Side-chain substitutions in a nanobody against a YokE-like PH domain

The target is a YokE-like PH domain-containing protein from Actinomycetes.

Target sequence: MGVPGIPPYEVFATDTTLLCFDGRVLEVFGFNDTHRYHVRQEPRLEFDSGRRPRMSIVTGRDYRHTFSYDPHRLDGLRALADLLARSRPEPPSL

Starting nanobody, numbered sequentially rather than by an antibody scheme: EVQLVESGGGVVQPGGSLRLSCAASGFTSNTPFDYWYRQAAGIERELIASIIFGGRTRYVDSVKGRFTISRDNSENTMYLQMNSLRAEDTGLYYCAKLDPSSSSGVVTRYTMKYWGQGTLVTVSS

A model of the two together, with the target as the first chain:
């Protein structure tokens, strides 16, 4: 079994949106587009539940890419959020 | 009945090439997510390549630049072109199909709905 929280990790947000993380690059495949984030950009996932649940990829102060997710897939998406947090590069020393 | 059948495996020297095929039958053809896995002796199956919406392809680092996944939509057949083969590529190669509507959304070897029987690739001098 692929173990949640260990790269490579793949999870659908909806039937038409797939998130893939290989330990260095997060790729978000939408129906017509692809967004790529290197771990140096420190991508984070944020979730907004409600009648139309949304999630966002957030980098830096100003970047946000938002799309729908199916609530029953939230546990797998949260595992990805945790994996991304653990995969942040260490700040340079010296 | 739903079936996946791999073919094209064989014995090849390092640096050689092989082309694997995965013929799908009995599908309604509205599940576009197709995967190649491989299994070396004593190791669990590992994903190596996938093809998804619009022909978008993904590869693990160990095969990037050497392997190419493709699909013939008219024949419901997927291919894996393997070039510059190495001894480490030896193993049993499986094609798999996912049905994302029937799963928790996490893609693992355990969430694939359909598997082929495997075709053996041996890379030896």
């Amino acid at each position: 079994m692929g173990v949640p929280g260990i790269p490579p990790y793949e999870v659908f947000a909806t039937d038409t949106t797939l998130l893939c993380f290989d330990g260095r690059v997060l790729e978000v495949f939408g129906f017509n587009d692809t967004h790529r984030y290197h771990v140096r950009q420190e991508p984070r996932l944020e979730f907004d539940s409600g009648r139309r649940p949304r999630m966002s990829i957030v980098t830096g102060r100003d970047y946000r890419h938002t799309f729908s997710y199916d609530p029953h897939r939230l546990d797998g998406l949260r595992a990805l959020a945790d994996l991304l947090a653990r995969s942040r590069p260490e700040p340079p020393s010296l | 009945e739903v079936q996946l059948v791999e073919s094209g495996g064989g014995v090849v020297q390092p640096g050689g090439s092989l082309r694997l095929s995965c013929a799908a039958s009995g599908f309604t053809s509205n599940t576009p997510f197709d995967y190649w896995y491989r299994q070396a002796a004593g190791i669990e199956r590992e994903l190596i390549a996938s093809i998804i919406f619009g022909g978008r392809t993904r590869y693990v680092d160990s095969v990037k630049g050497r392997f190419t996944i493709s699909r013939d939509n008219s024949e419901n057949t997927m291919y894996l072109q393997m070039n510059s083969l190495r001894a480490e590529d030896t193993g049993l190669y499986y094609c798999a199909k996912l049905d994302p509507s029937s799963s928790s959304g996490v893609v693992t070897r355990y969430t694939m709905k359909y598997w082929g029987q495997g075709t053996l690739v041996t890379v030896s001098s």

All structures and outcomes here come from computation, not from experiment.

Against the starting nanobody, V107N/T108S/Y110M is predicted to make a far poorer binder. In the binder's CDR3 loop, Val107 forms a backbone hydrogen bond with target Glu10 and packs against Glu10 and Phe12. Binder Thr108 grazes target Gly2, and binder Tyr110 hydrogen-bonds to the backbone of target Met1. The design cannot be placed reliably on the target, so its new contacts are unknown, but polar asparagine may be a poor partner for an aromatic ring. The starting nanobody remains the current lead.

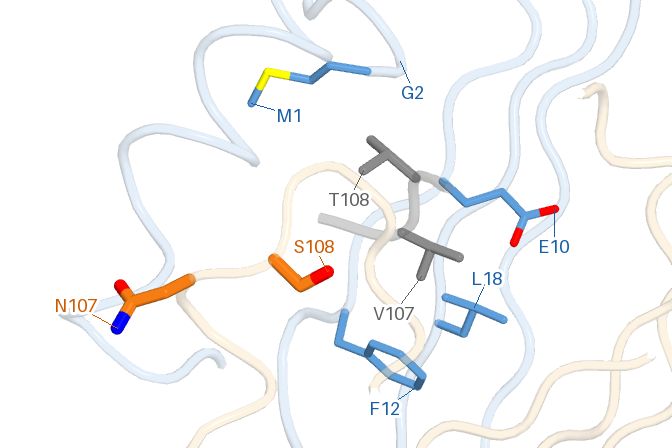
V107N/T108S laid onto the starting pose near target Gly2, Glu10 and Phe12, with old side chains gray, new ones orange and target residues blue. The close-ups each come from a single predicted structure, whose polar contacts are dashed; the text counts only contacts that most of the models share.

The next design examines R56K/V106I/T108Y, and predicted binding is greatly diminished. Binder Arg56, in CDR2, lies against target Phe29 and hydrogen-bonds to target Thr34, while binder Val106 rests on target Tyr9 and Val11. No dependable complex emerges. Lysine lacks arginine's flat guanidinium group and the other substitutions add bulk, any of which could matter.

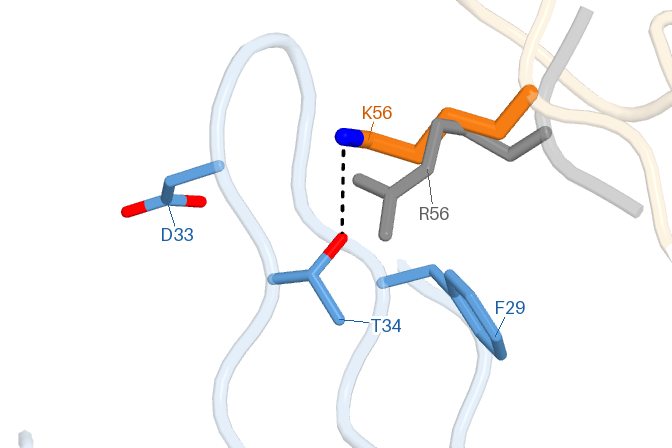
R56K beside target Phe29, Asp33 and Thr34.

Grafting G105H/V106M/Y110F onto the current lead sharply loosens its modelled grip. Binder Gly105 pairs backbone to backbone with target Phe12, so CDR3 positions 105 to 107 run alongside a target strand. A side chain at 105 might disturb that pairing, although with three substitutions and no trustworthy new pose this is only an inference.

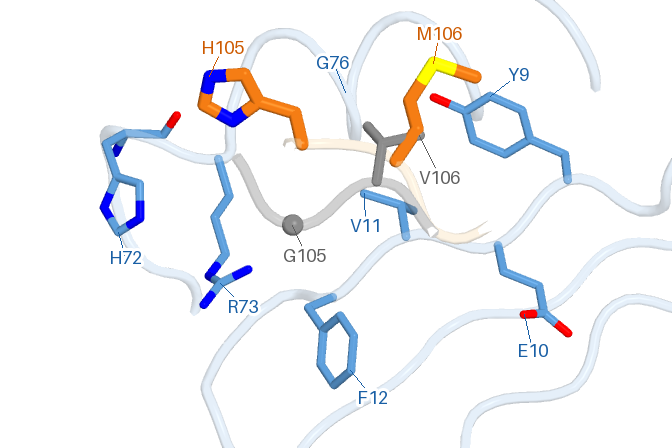
G105H/V106M with target Tyr9, Val11, Phe12 and Arg73.

For R58K/G105L, the computed verdict is much worse binding. In the current lead, CDR2 Arg58 forms a salt bridge with target Glu10 and packs against target Cys20 and Phe29. Lysine keeps the charge but changes the reach and hydrogen-bonding geometry, while leucine adds bulk at the paired glycine. Either could explain why the design finds no clear position on the target.

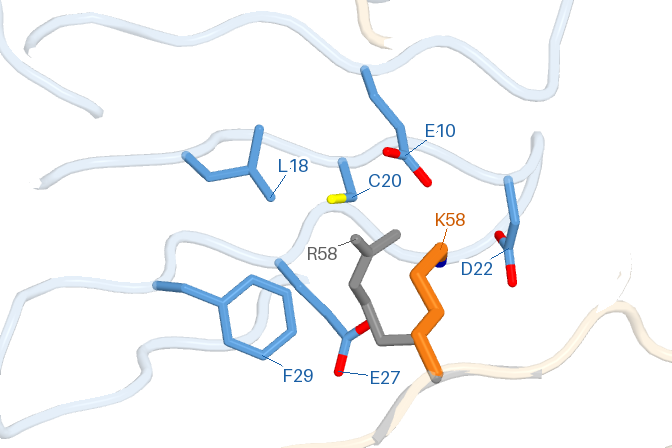
R58K overlaid on the earlier pose, with target Glu10, Cys20, Glu27 and Phe29.

V106Y/R109V is flagged for a large predicted loss of affinity. Binder Val106 lies on target Tyr9 and Val11, and binder Arg109 leans on target Met1. The replacements cannot be located with confidence, but tyrosine may be too large for a site that accommodates valine.

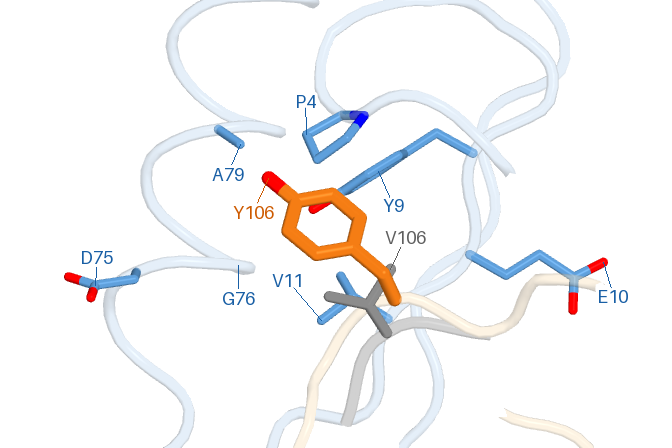
V106Y superimposed on the earlier pose, near target Tyr9, Val11 and Gly76.

Compared with the current lead, G105D/R109M is expected to leave a much weaker binder. Aspartate puts a charged side chain where binder Gly105 meets the backbone of target Phe12, and methionine replaces the arginine touching target Met1. The bound arrangement is unresolved, and crowding at binder position 105 is again a plausible cause.

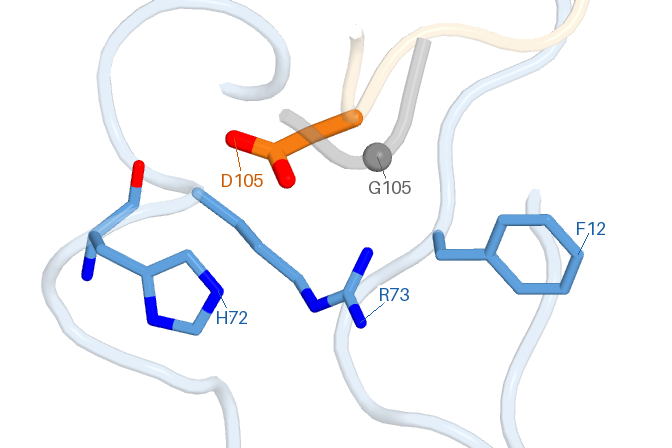
G105D with target Phe12, His72 and Arg73.

Here Y35R/L98E is examined, and it diminishes predicted binding. Binder Tyr35, in CDR1, only brushes target Glu10 and Phe12, whereas CDR3 Leu98 packs against that phenylalanine. The model gives no reliable new contacts. Trading a hydrocarbon for a carboxylate beside an aromatic ring is probably costly, because the charge gives up water with little in return.

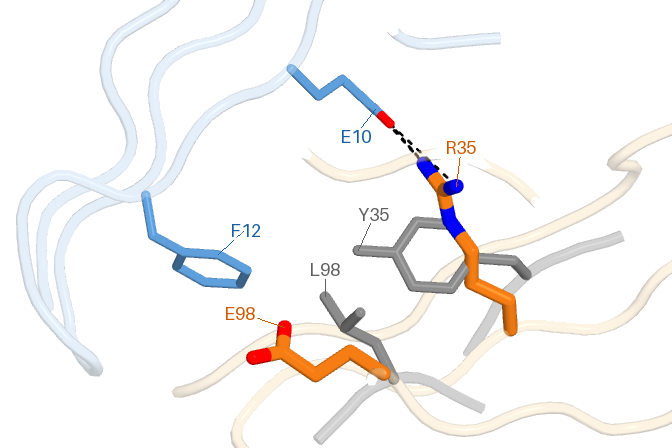
Y35R/L98E beside target Glu10 and Phe12.

Adding V107R/R109W greatly weakens the computed hold on the target, leaving no well-defined complex. Binder Val107 supplies both backbone pairing with target Glu10 and packing against target Phe12. A long, charged arginine may not fit there despite the nearby acid, though the tryptophan introduced near target Met1 could also contribute.

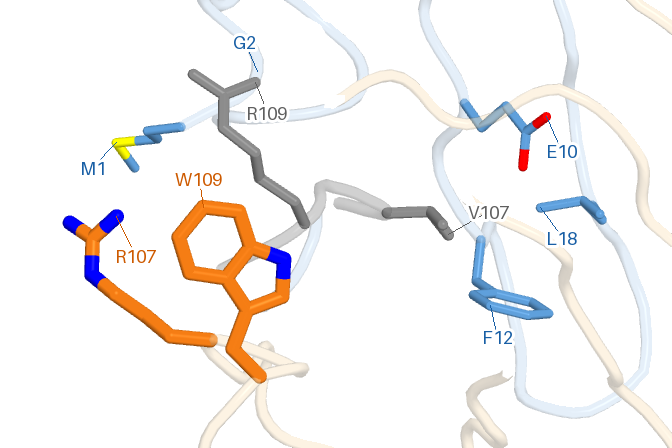
V107R/R109W laid onto the earlier pose, with target Met1, Glu10 and Phe12.

The modelled verdict on V107L/T108V is far worse binding. These substitutions are mild: leucine keeps a hydrophobic group at the position facing target Phe12, and valine resembles in shape the threonine that skims target Gly2. Even so, the design has no convincing pose, which suggests that binder position 107 may need valine's compact, beta-branched shape. The current lead is still the starting nanobody.

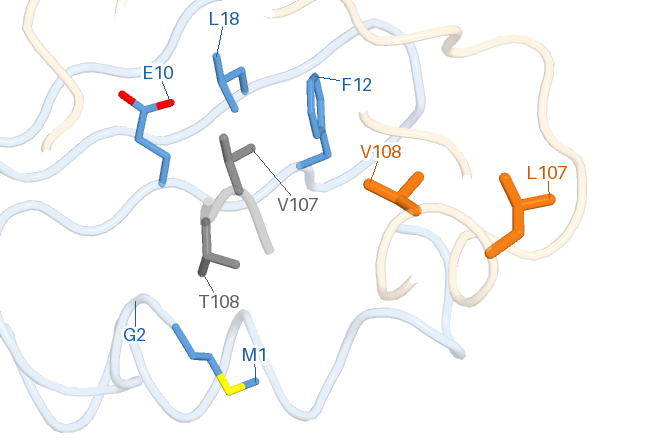
V107L/T108V overlaid on the earlier pose, near target Gly2, Glu10 and Phe12.

L98I/S104D is flagged for a predicted gain in affinity. Binder Ile98 packs against target Phe12 as leucine did, and CDR3 Asp104, like the serine before it, makes only glancing contact with target His72 and Arg73. The contacts do not explain the gain, although a negative charge near that arginine may offer some attraction. This design becomes the current lead.

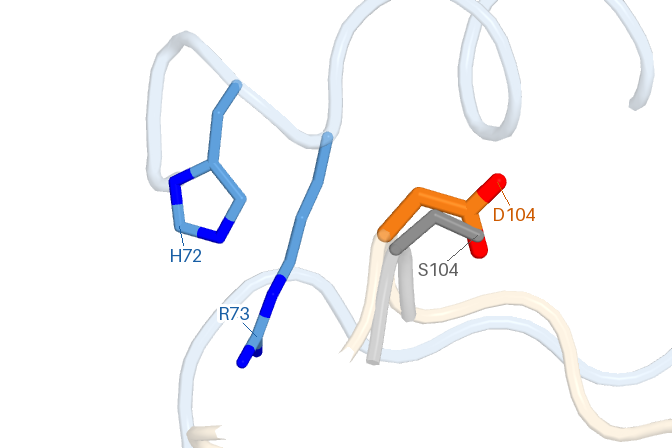
S104D beside target His72 and Arg73.

Against this new lead, F33M/S101H/S103L is predicted to give a poorer binder. In CDR1, Met33 keeps the packing that phenylalanine made against target Phe12. Binder His101 hydrogen-bonds to target Asp15, which serine only grazed, while binder Leu103 stays at the fringe of target His72 and Arg73. Binder Val106 also picks up packing against target Val11. Added contacts thus need not improve a design, and losing the aromatic ring at binder position 33 may outweigh them.

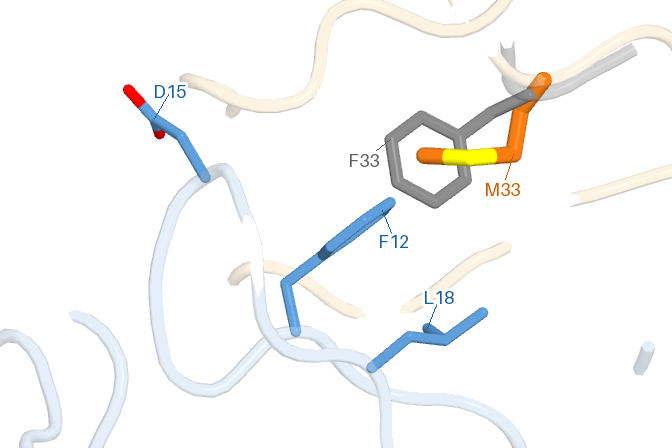
F33M with target Phe12, Asp15 and Leu18.

With F33I/S101E, computed binding is greatly diminished, and the binder can no longer be positioned reliably. Isoleucine removes the ring that meets target Phe12, and glutamate replaces a serine lying near both target Asp15 and Arg73. The result fits a preference for an aromatic residue at binder position 33, but repulsion from the target's aspartate is also possible.

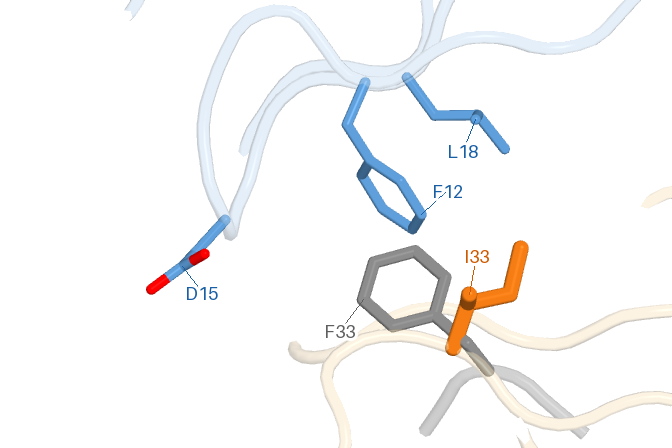
F33I with target Phe12, Asp15 and Leu18.

Grafting R56Y/G105V/Y110N onto the current lead severely loosens its predicted grip. In this lead, binder Arg56 forms a salt bridge with target Glu27 and contacts target Phe29 and Thr34, though it sits near the like charge of target Arg36. Binder Tyr110 now has no lasting contact. Without a credible new pose, the likelier suspects are the loss of that salt bridge and the branched side chain replacing binder Gly105.

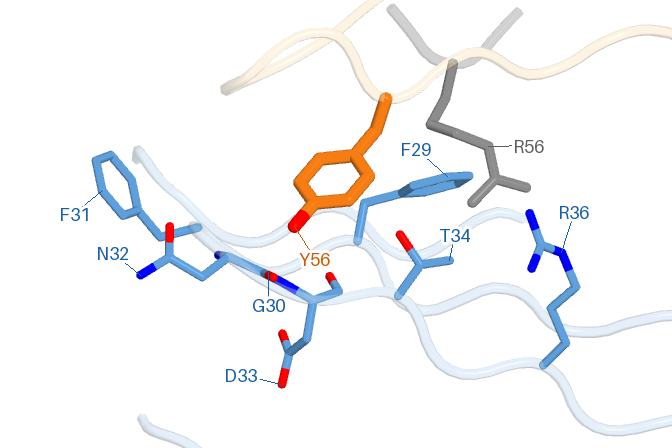
R56Y among target Phe29, Asp33, Thr34 and Arg36.

For F33Y/F53W/R109K, the computed verdict is improved binding. Binder Tyr33 keeps its ring against target Phe12 and adds a hydrogen bond to the backbone of target Asp15. In CDR2, Phe53 touched target Thr16 and Phe31. The larger tryptophan spreads across target Phe12, Thr16, Thr17, Leu18 and Phe29 and hydrogen-bonds to the backbone of target Gly30. Binder position 109 makes no persistent contact before or after. The rings, each combining a broad face with a polar group, probably account for the gain, but neither is tested alone. All three substitutions are carried forward.

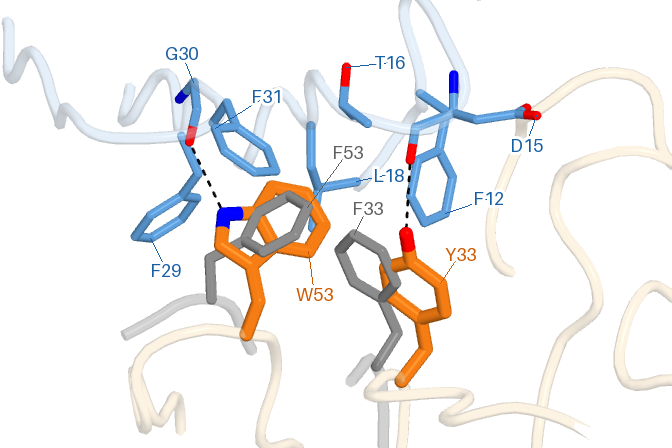
F33Y/F53W with target Phe12, Asp15, Thr16, Leu18, Phe29 and Gly30.

R58G/V106W is flagged for a steep drop in expected affinity. Binder Arg58 now bridges to target Glu10 and Glu27 and rests against target Cys20, none of which glycine can reproduce. Tryptophan meanwhile brings a large ring to the site on target Tyr9 and Val11. The new complex is too uncertain to show whether lost charge pairing or crowding matters more.

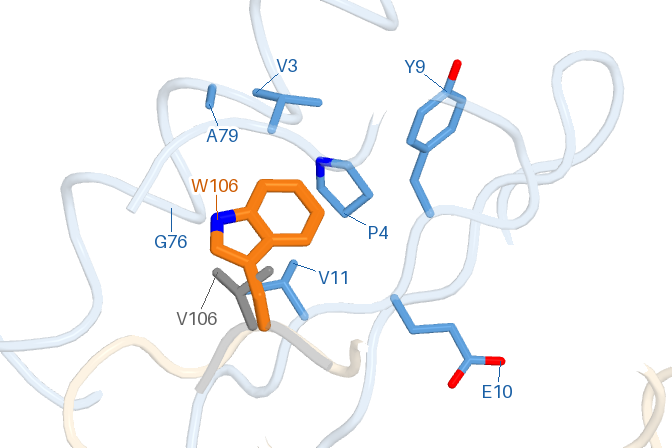
V106W near target Pro4, Tyr9, Val11 and Ala79.

Relative to the current lead, S103Y/G105D is predicted to leave a far poorer binder, with no settled pose. Binder Ser103 scarcely reaches target His72 and Arg73, whereas binder Gly105 pairs with the backbone of target Phe12. Histidine, leucine, valine and aspartate at 105 all appear in designs that fare badly, which points to a need for glycine, although each comes with other substitutions.

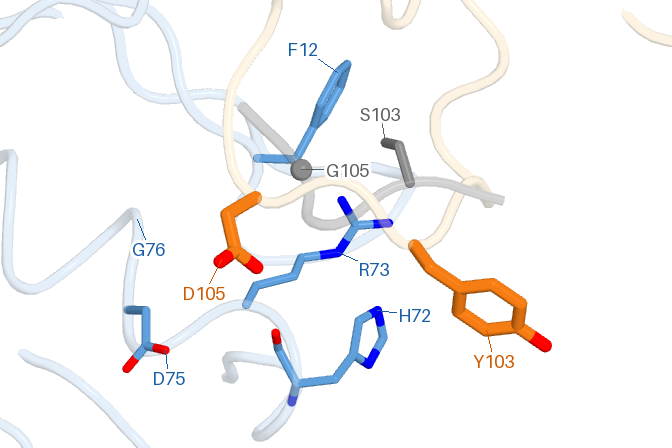
S103Y/G105D with target Phe12, His72 and Arg73.

Here Y35R/I98F is examined, and it enhances predicted binding. Binder Arg35 forms a salt bridge with target Glu10, which tyrosine only brushed, and binder Phe98 takes over isoleucine's packing against target Phe12. Binder Tyr33 shifts its hydrogen bond from target Asp15 to target Glu10 and packs there too, while binder Thr31 takes up the bond to the Asp15 backbone. Y35R fares worse when paired with L98E, so the contrast suggests that the glutamate was the liability, though the surrounding sequence also differs. Both substitutions are kept.

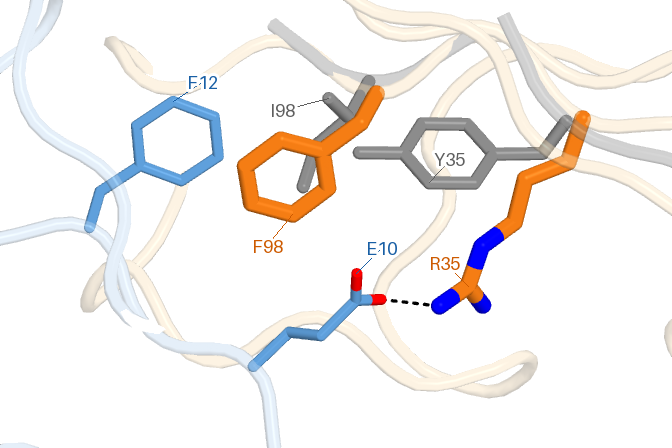
Y35R/I98F beside target Glu10 and Phe12.

The best design overall carries F33Y/Y35R/F53W/L98F/S104D/R109K relative to the starting nanobody. It is predicted to bind far better than the start, and its interface is modelled with moderate confidence.

Final sequence: EVQLVESGGGVVQPGGSLRLSCAASGFTSNTPYDRWYRQAAGIERELIASIIWGGRTRYVDSVKGRFTISRDNSENTMYLQMNSLRAEDTGLYYCAKFDPSSSDGVVTKYTMKYWGQGTLVTVSS

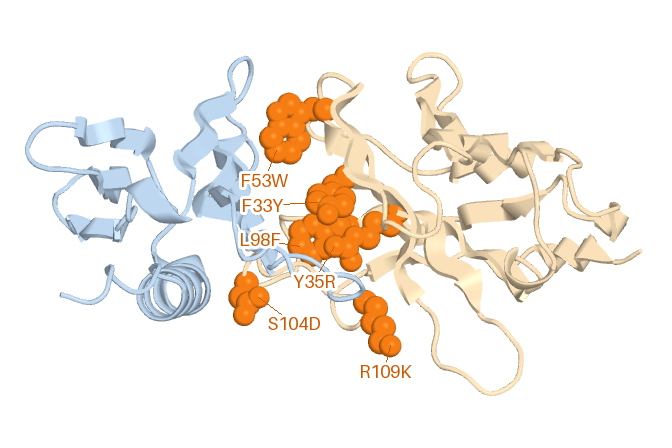
The whole final complex, with the target pale blue, the binder pale orange and side chains that differ from the start as orange spheres.

The predictions favor a binder that surrounds target Phe12 and covers neighboring Leu18 and Phe29 with hydrophobic side chains. Aromatic residues at binder positions 33, 53 and 98 do this alongside binder Ile52 and Pro100, and Tyr33 and Trp53 supply hydrogen bonds as well. The target's acids are best met by arginine, with binder Arg35 pairing with target Glu10 and binder Arg58 with target Glu27. Binder Arg56 lies on target Phe29 and hydrogen-bonds to target Gly30, Asp33 and Thr34.

They also favor keeping binder Gly105, Val106 and Val107, a run of small residues that pairs with the target strand from Tyr9 to Phe12. Because substitutions always come in groups, the advice for any single position is an inference. On that footing, the things to avoid are larger side chains in this run, even conservative ones, replacement of binder Arg56 or Arg58, even by lysine, loss of the ring at binder position 33, and a negative charge at binder position 98.